# Fitting a Nanobody to a DUF4625 Domain-Containing Protein

The target is a DUF4625 domain-containing protein from a Flavobacteriales bacterium.

Target sequence: MKSLKYILVALLLLAFSCKKEEVDPEFRITLKNTTPTNLQEFQENVMVTIEYQHPEGFMGFSDPDYLSLEIHDSRLTNPDFYHLQPLSPPSQTISIQGKINIEIDSPFRFGNGNSETLTYSLRIQDNKSKWSNTVTTPIITVNK

Starting binder, a nanobody numbered straight along the chain: EVQLVESGGGLVQAGGSLRLSCVASGITVSNDIMAWYRQPPGNERDWVATIYKRRIAIADSVKGRFTVSRDNAKNTLYLQMNSLEPEDTATYYCWDYNNDIWGQGTLVTVSS

Predicted structure:
Amino acid sequence: MKSLKYILVALLLLAFSCKKEEVDPEFRITLKNTTPTNLQEFQENVMVTIEYQHPEGFMGFSDPDYLSLEIHDSRLTNPDFYHLQPLSPPSQTISIQGKINIEIDSPFRFGNGNSETLTYSLRIQDNKSKWSNTVTTPIITVNK
Amino acid sequence: EVQLVESGGGLVQAGGSLRLSCVASGITVSNDIMAWYRQPPGNERDWVATIYKRRIAIADSVKGRFTVSRDNAKNTLYLQMNSLEPEDTATYYCWDYNNDIWGQGTLVTVSS
């Protein structure tokens, strides 16, 4: 079956051809927890816990006007940007890993239905303007 | 008492433009979550745009054609509608989340 061999090779080539220009492979975050995933609007904030790994040890900026946390509510066309306090200032290159608890203000419904669903997609930026990969929460239900 | 009064609706030909106003009293529009909704004839209200502080969100269906702004000195919220299509025909409402108050609406009719 020669055709199956070529299909597998083509699929592998397509996977390796995916552009990761905005993502440093060594600057990684993973989603560890999202709670709650069913909430009443304006009553409960959403806590997202991510784990990060960075070979040079610096994320964010001390200047609060520099916004190194991107959060995209799936219902909106554009992401929001927030200040992320520096995790360590780099006078030297050190590898770090740790957890960040991100508290997102309680979502609300945009429409008049009894509920809406959304996800948050998150990524963080280091002090060299390199973005981490993106992580996406489970579906969150927002009720009236 | 909070009141929201929309104005600026009317009949406009497709491709045209219209600017809606929402004049508020009893609140300061720059402090509240404010939104525009529309209700097409025979349909439910659809979200159009939200403004809160510097955060502006616009529905995909009108992205690039509609913009939202406010004039804090006049305590007024605006919806600028460009490149209007017959599908934009609706009653447009201003909404104050913080008080759960709707205006009475202003009718926009887009003719082909």

Every structure and every change in binding described here is computed; none has been measured.

## 1. A57S/I58V

The first variant makes two neighbouring mutations in CDR2 of the binder. Ala57 lies lightly against the target's Leu76, and Ile58 makes an equally light contact with the target's Thr77.

Applied to the starting design, A57S/I58V is predicted to disfavor binding, so the start remains the incumbent. The model finds no reliable placement for either new side chain. Serine adds a polar hydroxyl where alanine met a greasy leucine, which may be part of the cost, but the pair does not show which mutation matters.

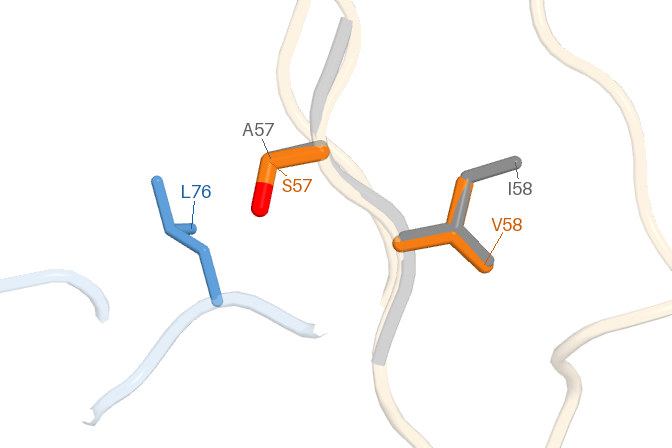
A57S/I58V laid onto the earlier design's pose, with the old side chains gray, the new ones orange and the target's Leu76 blue. The close-ups each come from a single predicted structure, whose polar contacts are dashed; the text goes by what most predictions agree on, which may be fewer bonds.

## 2. R54S/I58V

I58V returns, now paired with R54S, also in CDR2. Arg54 has no lasting contact with the target; Ile58 still brushes the target's Thr77.

The binder is altered by R54S/I58V, and its grip on the target is predicted to be tightened. This variant becomes the incumbent. Ser54 now lightly touches the target's Asp80, while Val58 keeps the slight contact with Thr77. Because I58V also appeared in the previous variant, which fared worse, it does not look harmful in itself; suspicion there shifts towards A57S. The gain here may owe more to R54S, though nothing yet separates the two.

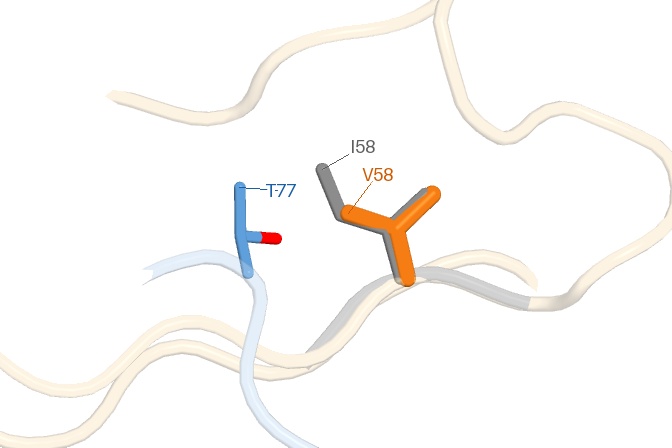
I58V, with the old binder laid onto the new pose and the target's Thr77 drawn.

## 3. T50N/Y97F

One mutation is in CDR2, the other in CDR3. The side chain of Thr50 hydrogen-bonds to the backbone of the target's Phe110 and packs against that residue. Tyr97 hydrogen-bonds to the target's Glu41 and rests on its Phe42.

A change is made to the binder: T50N/Y97F. The predicted outcome for binding is a steep decline, and the incumbent stays. Neither new residue can be placed with confidence. Asparagine is larger than threonine and may not fit as well against Phe110, while phenylalanine lacks the hydroxyl that let tyrosine hydrogen-bond. The two effects cannot be told apart here.

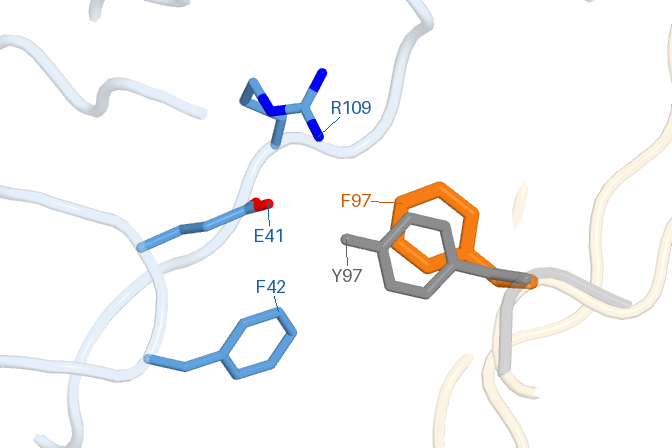
Y97F laid onto the earlier design's pose, with the target's Glu41, Phe42 and Arg109.

## 4. I33F/I56N

Ile33, in CDR1, packs between two aromatic residues of the target, Phe42 and Phe108. Ile56, in CDR2, pairs backbone to backbone with the target's Thr77.

Applied to the incumbent, I33F/I56N is predicted to disfavor binding strongly, and it is not carried forward. The model gives no dependable position for Phe33 or Asn56. Phenylalanine is greasy like isoleucine but bulkier, so size rather than polarity may be the trouble at position 33. How much Asn56 adds to the loss is unknown.

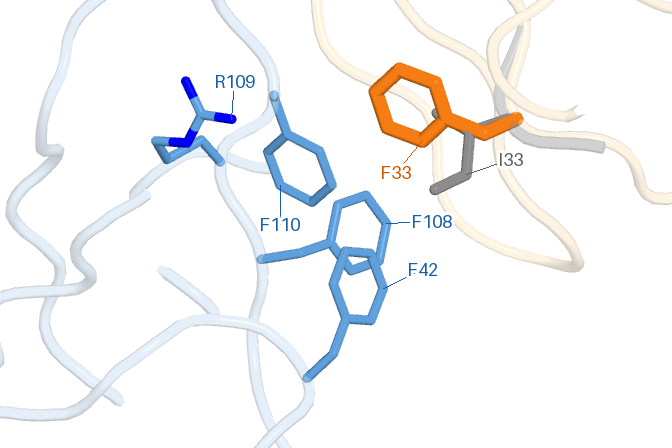
I33F laid onto the earlier design's pose, with the target's Phe42, Phe108, Arg109 and Phe110.

## 5. R55I

This single mutation is in CDR2. Arg55 forms salt bridges with the target's Asp73 and Asp80, and also packs on its Leu76.

The binder is altered by R55I, and its grip on the target is predicted to be greatly loosened. The incumbent stands. Ile55 has no trustworthy placement. Isoleucine could still suit a greasy neighbour such as Leu76, but it has no charge to offer the two aspartates, and that is the likeliest reason for the loss.

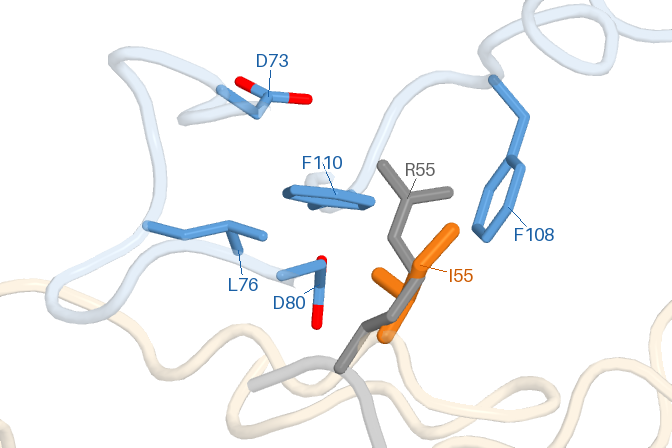
R55I, with the target's Asp73, Leu76, Asp80, Phe108 and Phe110.

## 6. N98D

Asn98 sits in CDR3 and makes no lasting contact with the target. The mutation to aspartate keeps the size nearly the same but adds a negative charge.

A change is made to the binder: N98D. The predicted outcome for binding is an improvement, and the variant becomes the incumbent. Asp98 makes no lasting contact either, so the contacts do not explain the gain.

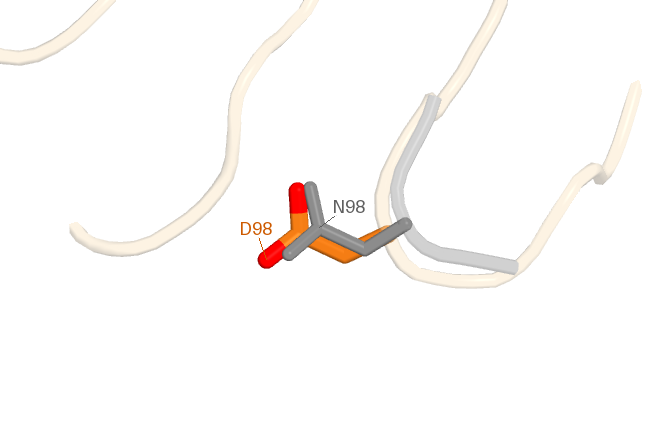
N98D, with no target residue close enough to be drawn.

## 7. Y97D

Next door in CDR3, Tyr97 packs on the target's Phe42. The mutation replaces a large aromatic side chain with a small, negatively charged one.

Applied to the incumbent, Y97D is predicted to be roughly binding-neutral, and the incumbent is kept. Asp97 has no lasting contact with the target. Losing the packing on Phe42 at so little predicted cost suggests that tyrosine was contributing little here. It also makes Y97F a less convincing culprit in the T50N/Y97F variant.

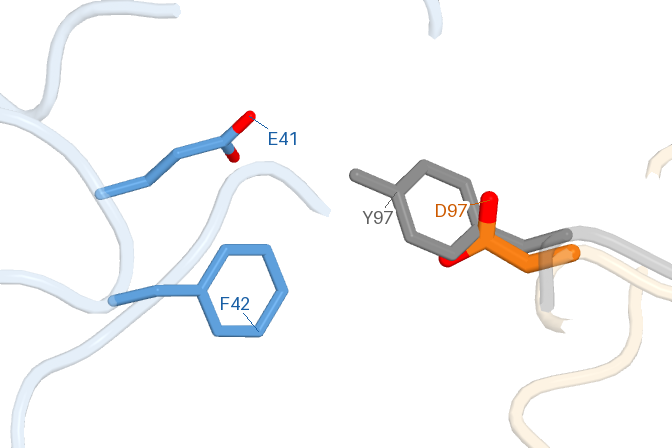
Y97D, with the target's Glu41 and Phe42.

## 8. I33V/T50P

Both positions have been altered before, each in other company. Ile33 packs on the target's Phe42 and Phe108; Thr50 packs on Phe110 and hydrogen-bonds to its backbone.

The binder is altered by I33V/T50P, and its grip on the target is predicted to be much weakened. The incumbent stays. Neither replacement settles into a confident position. Proline has no hydroxyl with which to replace threonine's hydrogen bond, and valine is slightly smaller than isoleucine, but the pair leaves their shares unresolved.

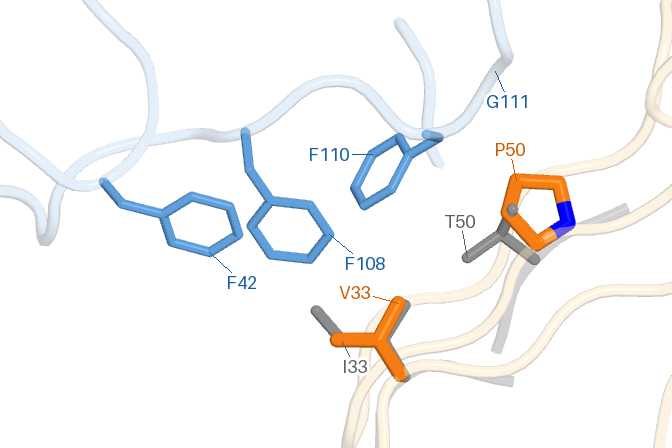
I33V/T50P laid onto the earlier design's pose, with the target's Phe42, Phe108, Phe110 and Gly111.

## 9. T50F

Now position 50 changes alone. Thr50 is small, and it both packs on the target's Phe110 and hydrogen-bonds to that residue's backbone.

A change is made to the binder: T50F. The predicted outcome for binding is a sharp decline, and the incumbent is retained. Phe50 cannot be placed reliably. It is much larger than threonine and cannot make the side-chain hydrogen bond; either could account for the loss. With no second mutation to share the blame, position 50 itself looks sensitive.

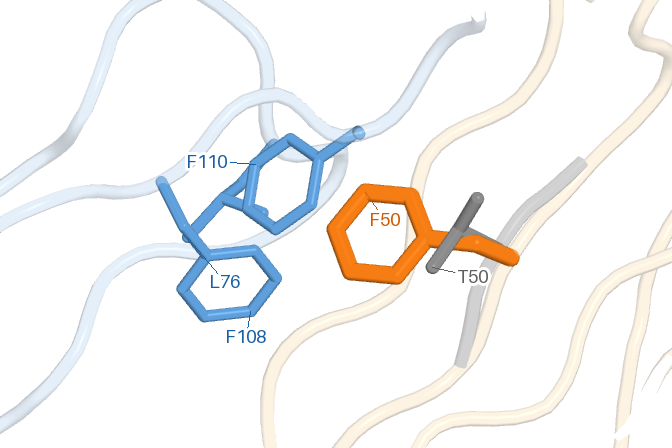
T50F laid onto the earlier design's pose, with the target's Leu76, Phe108 and Phe110.

## 10. I56W

Ile56 in CDR2 meets the target through its backbone, which hydrogen-bonds with the backbone of Thr77. The mutation leaves that backbone chemistry available but greatly enlarges the side chain.

Applied to the incumbent, I56W is predicted to disfavor binding by a wide margin, so it is dropped. The model offers no confident position for Trp56. The bulk of tryptophan may disturb the backbone pairing, though the contacts alone do not prove it.

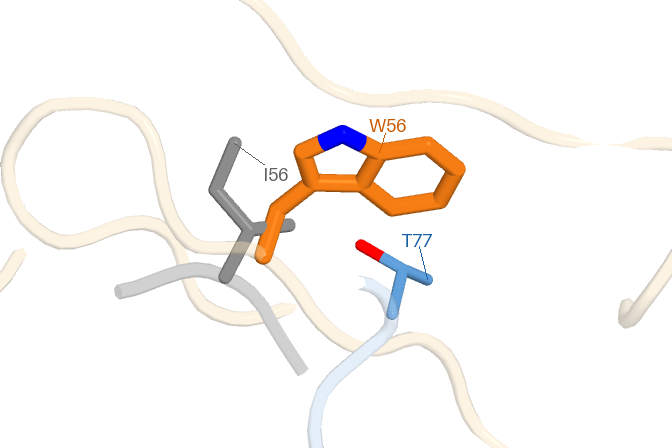
I56W, with the target's Thr77.

## 11. Y97R

The binder's CDR3 is altered again at Tyr97, which packs on the target's Phe42. Arginine brings a long side chain with a positive charge.

The binder is altered by Y97R, and its grip on the target is predicted to be greatly tightened. This variant is the new incumbent. Arg97 forms a salt bridge with the target's Glu41, keeps the packing on Phe42, and hydrogen-bonds through its side chain to the backbone of Arg109. It also lies near that residue's like charge, a probable cost that the new contacts seem to outweigh.

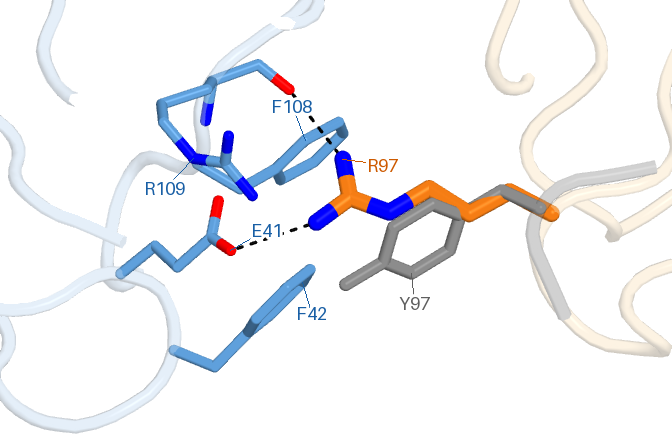
Y97R, with the target's Glu41, Phe42, Phe108 and Arg109.

## 12. I33Y

Ile33 in CDR1 still packs on the target's Phe42 and Phe108. This time it is mutated alone, to a larger aromatic residue with a polar hydroxyl.

A change is made to the binder: I33Y. The predicted outcome for binding is a severe decline, and the incumbent remains. No reliable placement emerges for Tyr33. Its extra size probably does not suit the space that isoleucine fills between the two phenylalanines.

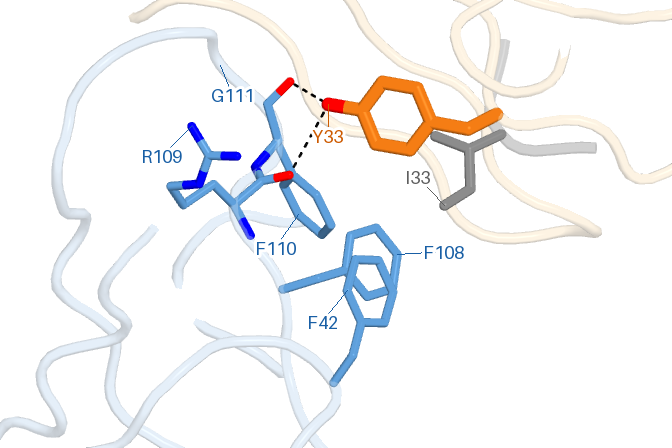
I33Y, with the target's Phe42, Phe108, Arg109, Phe110 and Gly111.

## 13. V58I

This mutation restores the starting residue at position 58 in CDR2. Val58 currently has no lasting contact with the target.

Applied to the incumbent, V58I is predicted to be close to binding-neutral, and valine is kept. Ile58 gains only a faint touch on the target's Thr77. Valine and isoleucine are both greasy and similar in size, so near-equivalence is unsurprising. It also supports R54S as the main source of the earlier gain with I58V, although the rest of the binder has changed since.

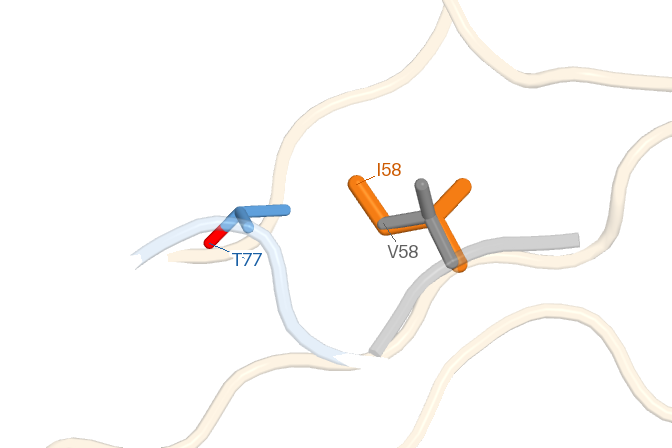
V58I, with the target's Thr77.

## 14. I33V/R97L

Ile33 packs on the target's Phe42 and Phe108. Arg97 holds Glu41 by a salt bridge, packs on Phe42 and hydrogen-bonds to the backbone of Arg109.

The binder is altered by I33V/R97L, and its grip on the target is predicted to be far looser. The incumbent stays. Neither Val33 nor Leu97 keeps a lasting contact, and the binder's Tyr52 also loses its packing on Phe108. Leucine cannot replace arginine's charge opposite Glu41, a likely part of the loss, but I33V may contribute too.

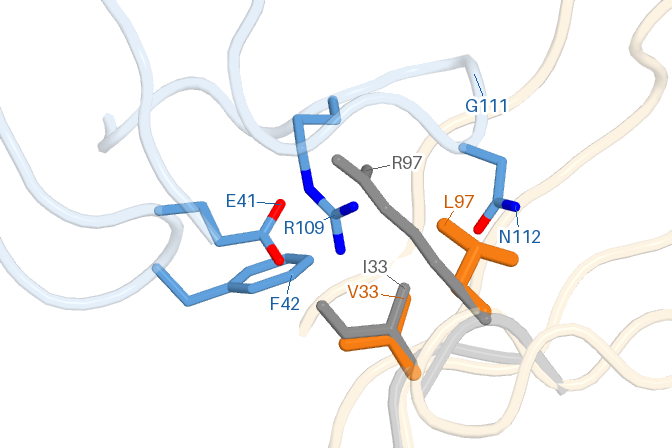
R97L/I33V, with the old binder laid onto the new pose and the target's Glu41, Phe42, Arg109, Gly111 and Asn112.

## 15. T50W/R97V

Thr50 contacts the target's Phe110 by packing and by a hydrogen bond to its backbone. Arg97 makes the same contacts with Glu41, Phe42 and Arg109 as before.

A change is made to the binder: T50W/R97V. The predicted outcome for binding is a heavy decline, and the incumbent is unchanged. Neither new side chain has a dependable position. Tryptophan is far bulkier than threonine, and valine has no charge for Glu41; the two losses remain entangled.

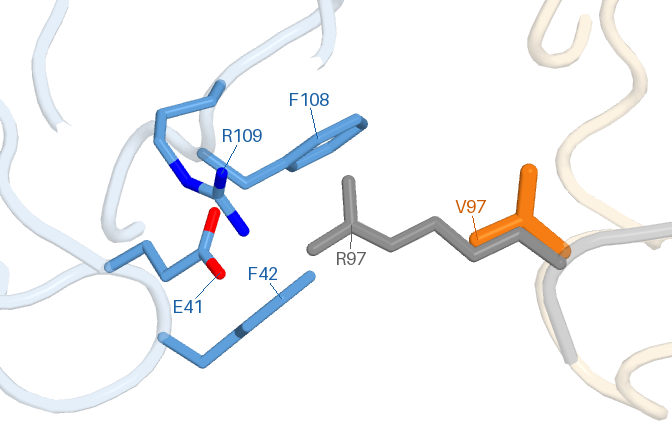
R97V laid onto the earlier design's pose, with the target's Glu41, Phe42, Phe108 and Arg109.

## What this target wants from a binder

The overall best is the Y97R variant, which also carries R54S, I58V and N98D. It is predicted to bind far better than the start.

Final binder sequence: EVQLVESGGGLVQAGGSLRLSCVASGITVSNDIMAWYRQPPGNERDWVATIYKSRIAVADSVKGRFTVSRDNAKNTLYLQMNSLEPEDTATYYCWDRDNDIWGQGTLVTVSS

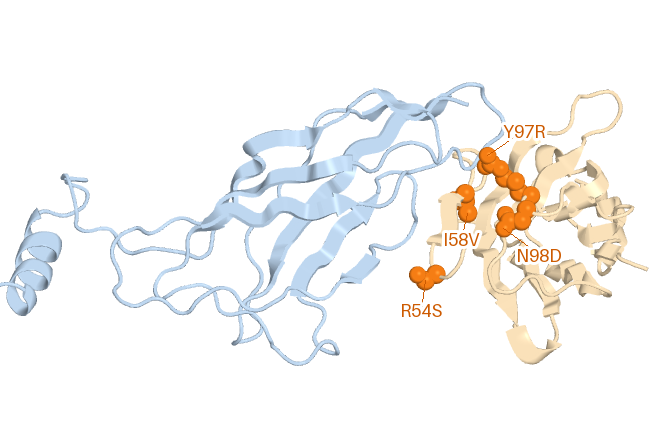
The whole final complex, with the target pale blue, the binder pale orange and the side chains that differ from the start shown as orange spheres.

The predictions favor a binder that combines a snug greasy contact with well-placed positive charge. At position 33, they favor isoleucine against the target's Phe42 and Phe108. Tyrosine fails there alone; phenylalanine and valine fail only in pairs, so their own costs are less certain.

Position 50 favors small threonine, which packs on Phe110 and hydrogen-bonds to its backbone. Phenylalanine fails alone, and asparagine, proline and tryptophan all fail in company. Position 56 pairs through its backbone with Thr77, and a bulky tryptophan there is best avoided.

Charge matters at two places. Arg55 answers the target's Asp80, and an uncharged isoleucine is a poor substitute. Arg97 answers Glu41; tyrosine and aspartate are weaker choices there, and the greasy replacements fare badly, though always alongside another mutation.

Elsewhere the lessons are softer. Position 58 accepts valine or isoleucine, Ser54 probably helps, and Asp98 helps for reasons the contacts do not reveal. Tyr37, Trp47 and Tyr52 also touch the target in the final model, on Asn112, Phe110 with Gly111, and Phe108 respectively. They were never mutated, so keeping them is the cautious choice rather than a tested rule.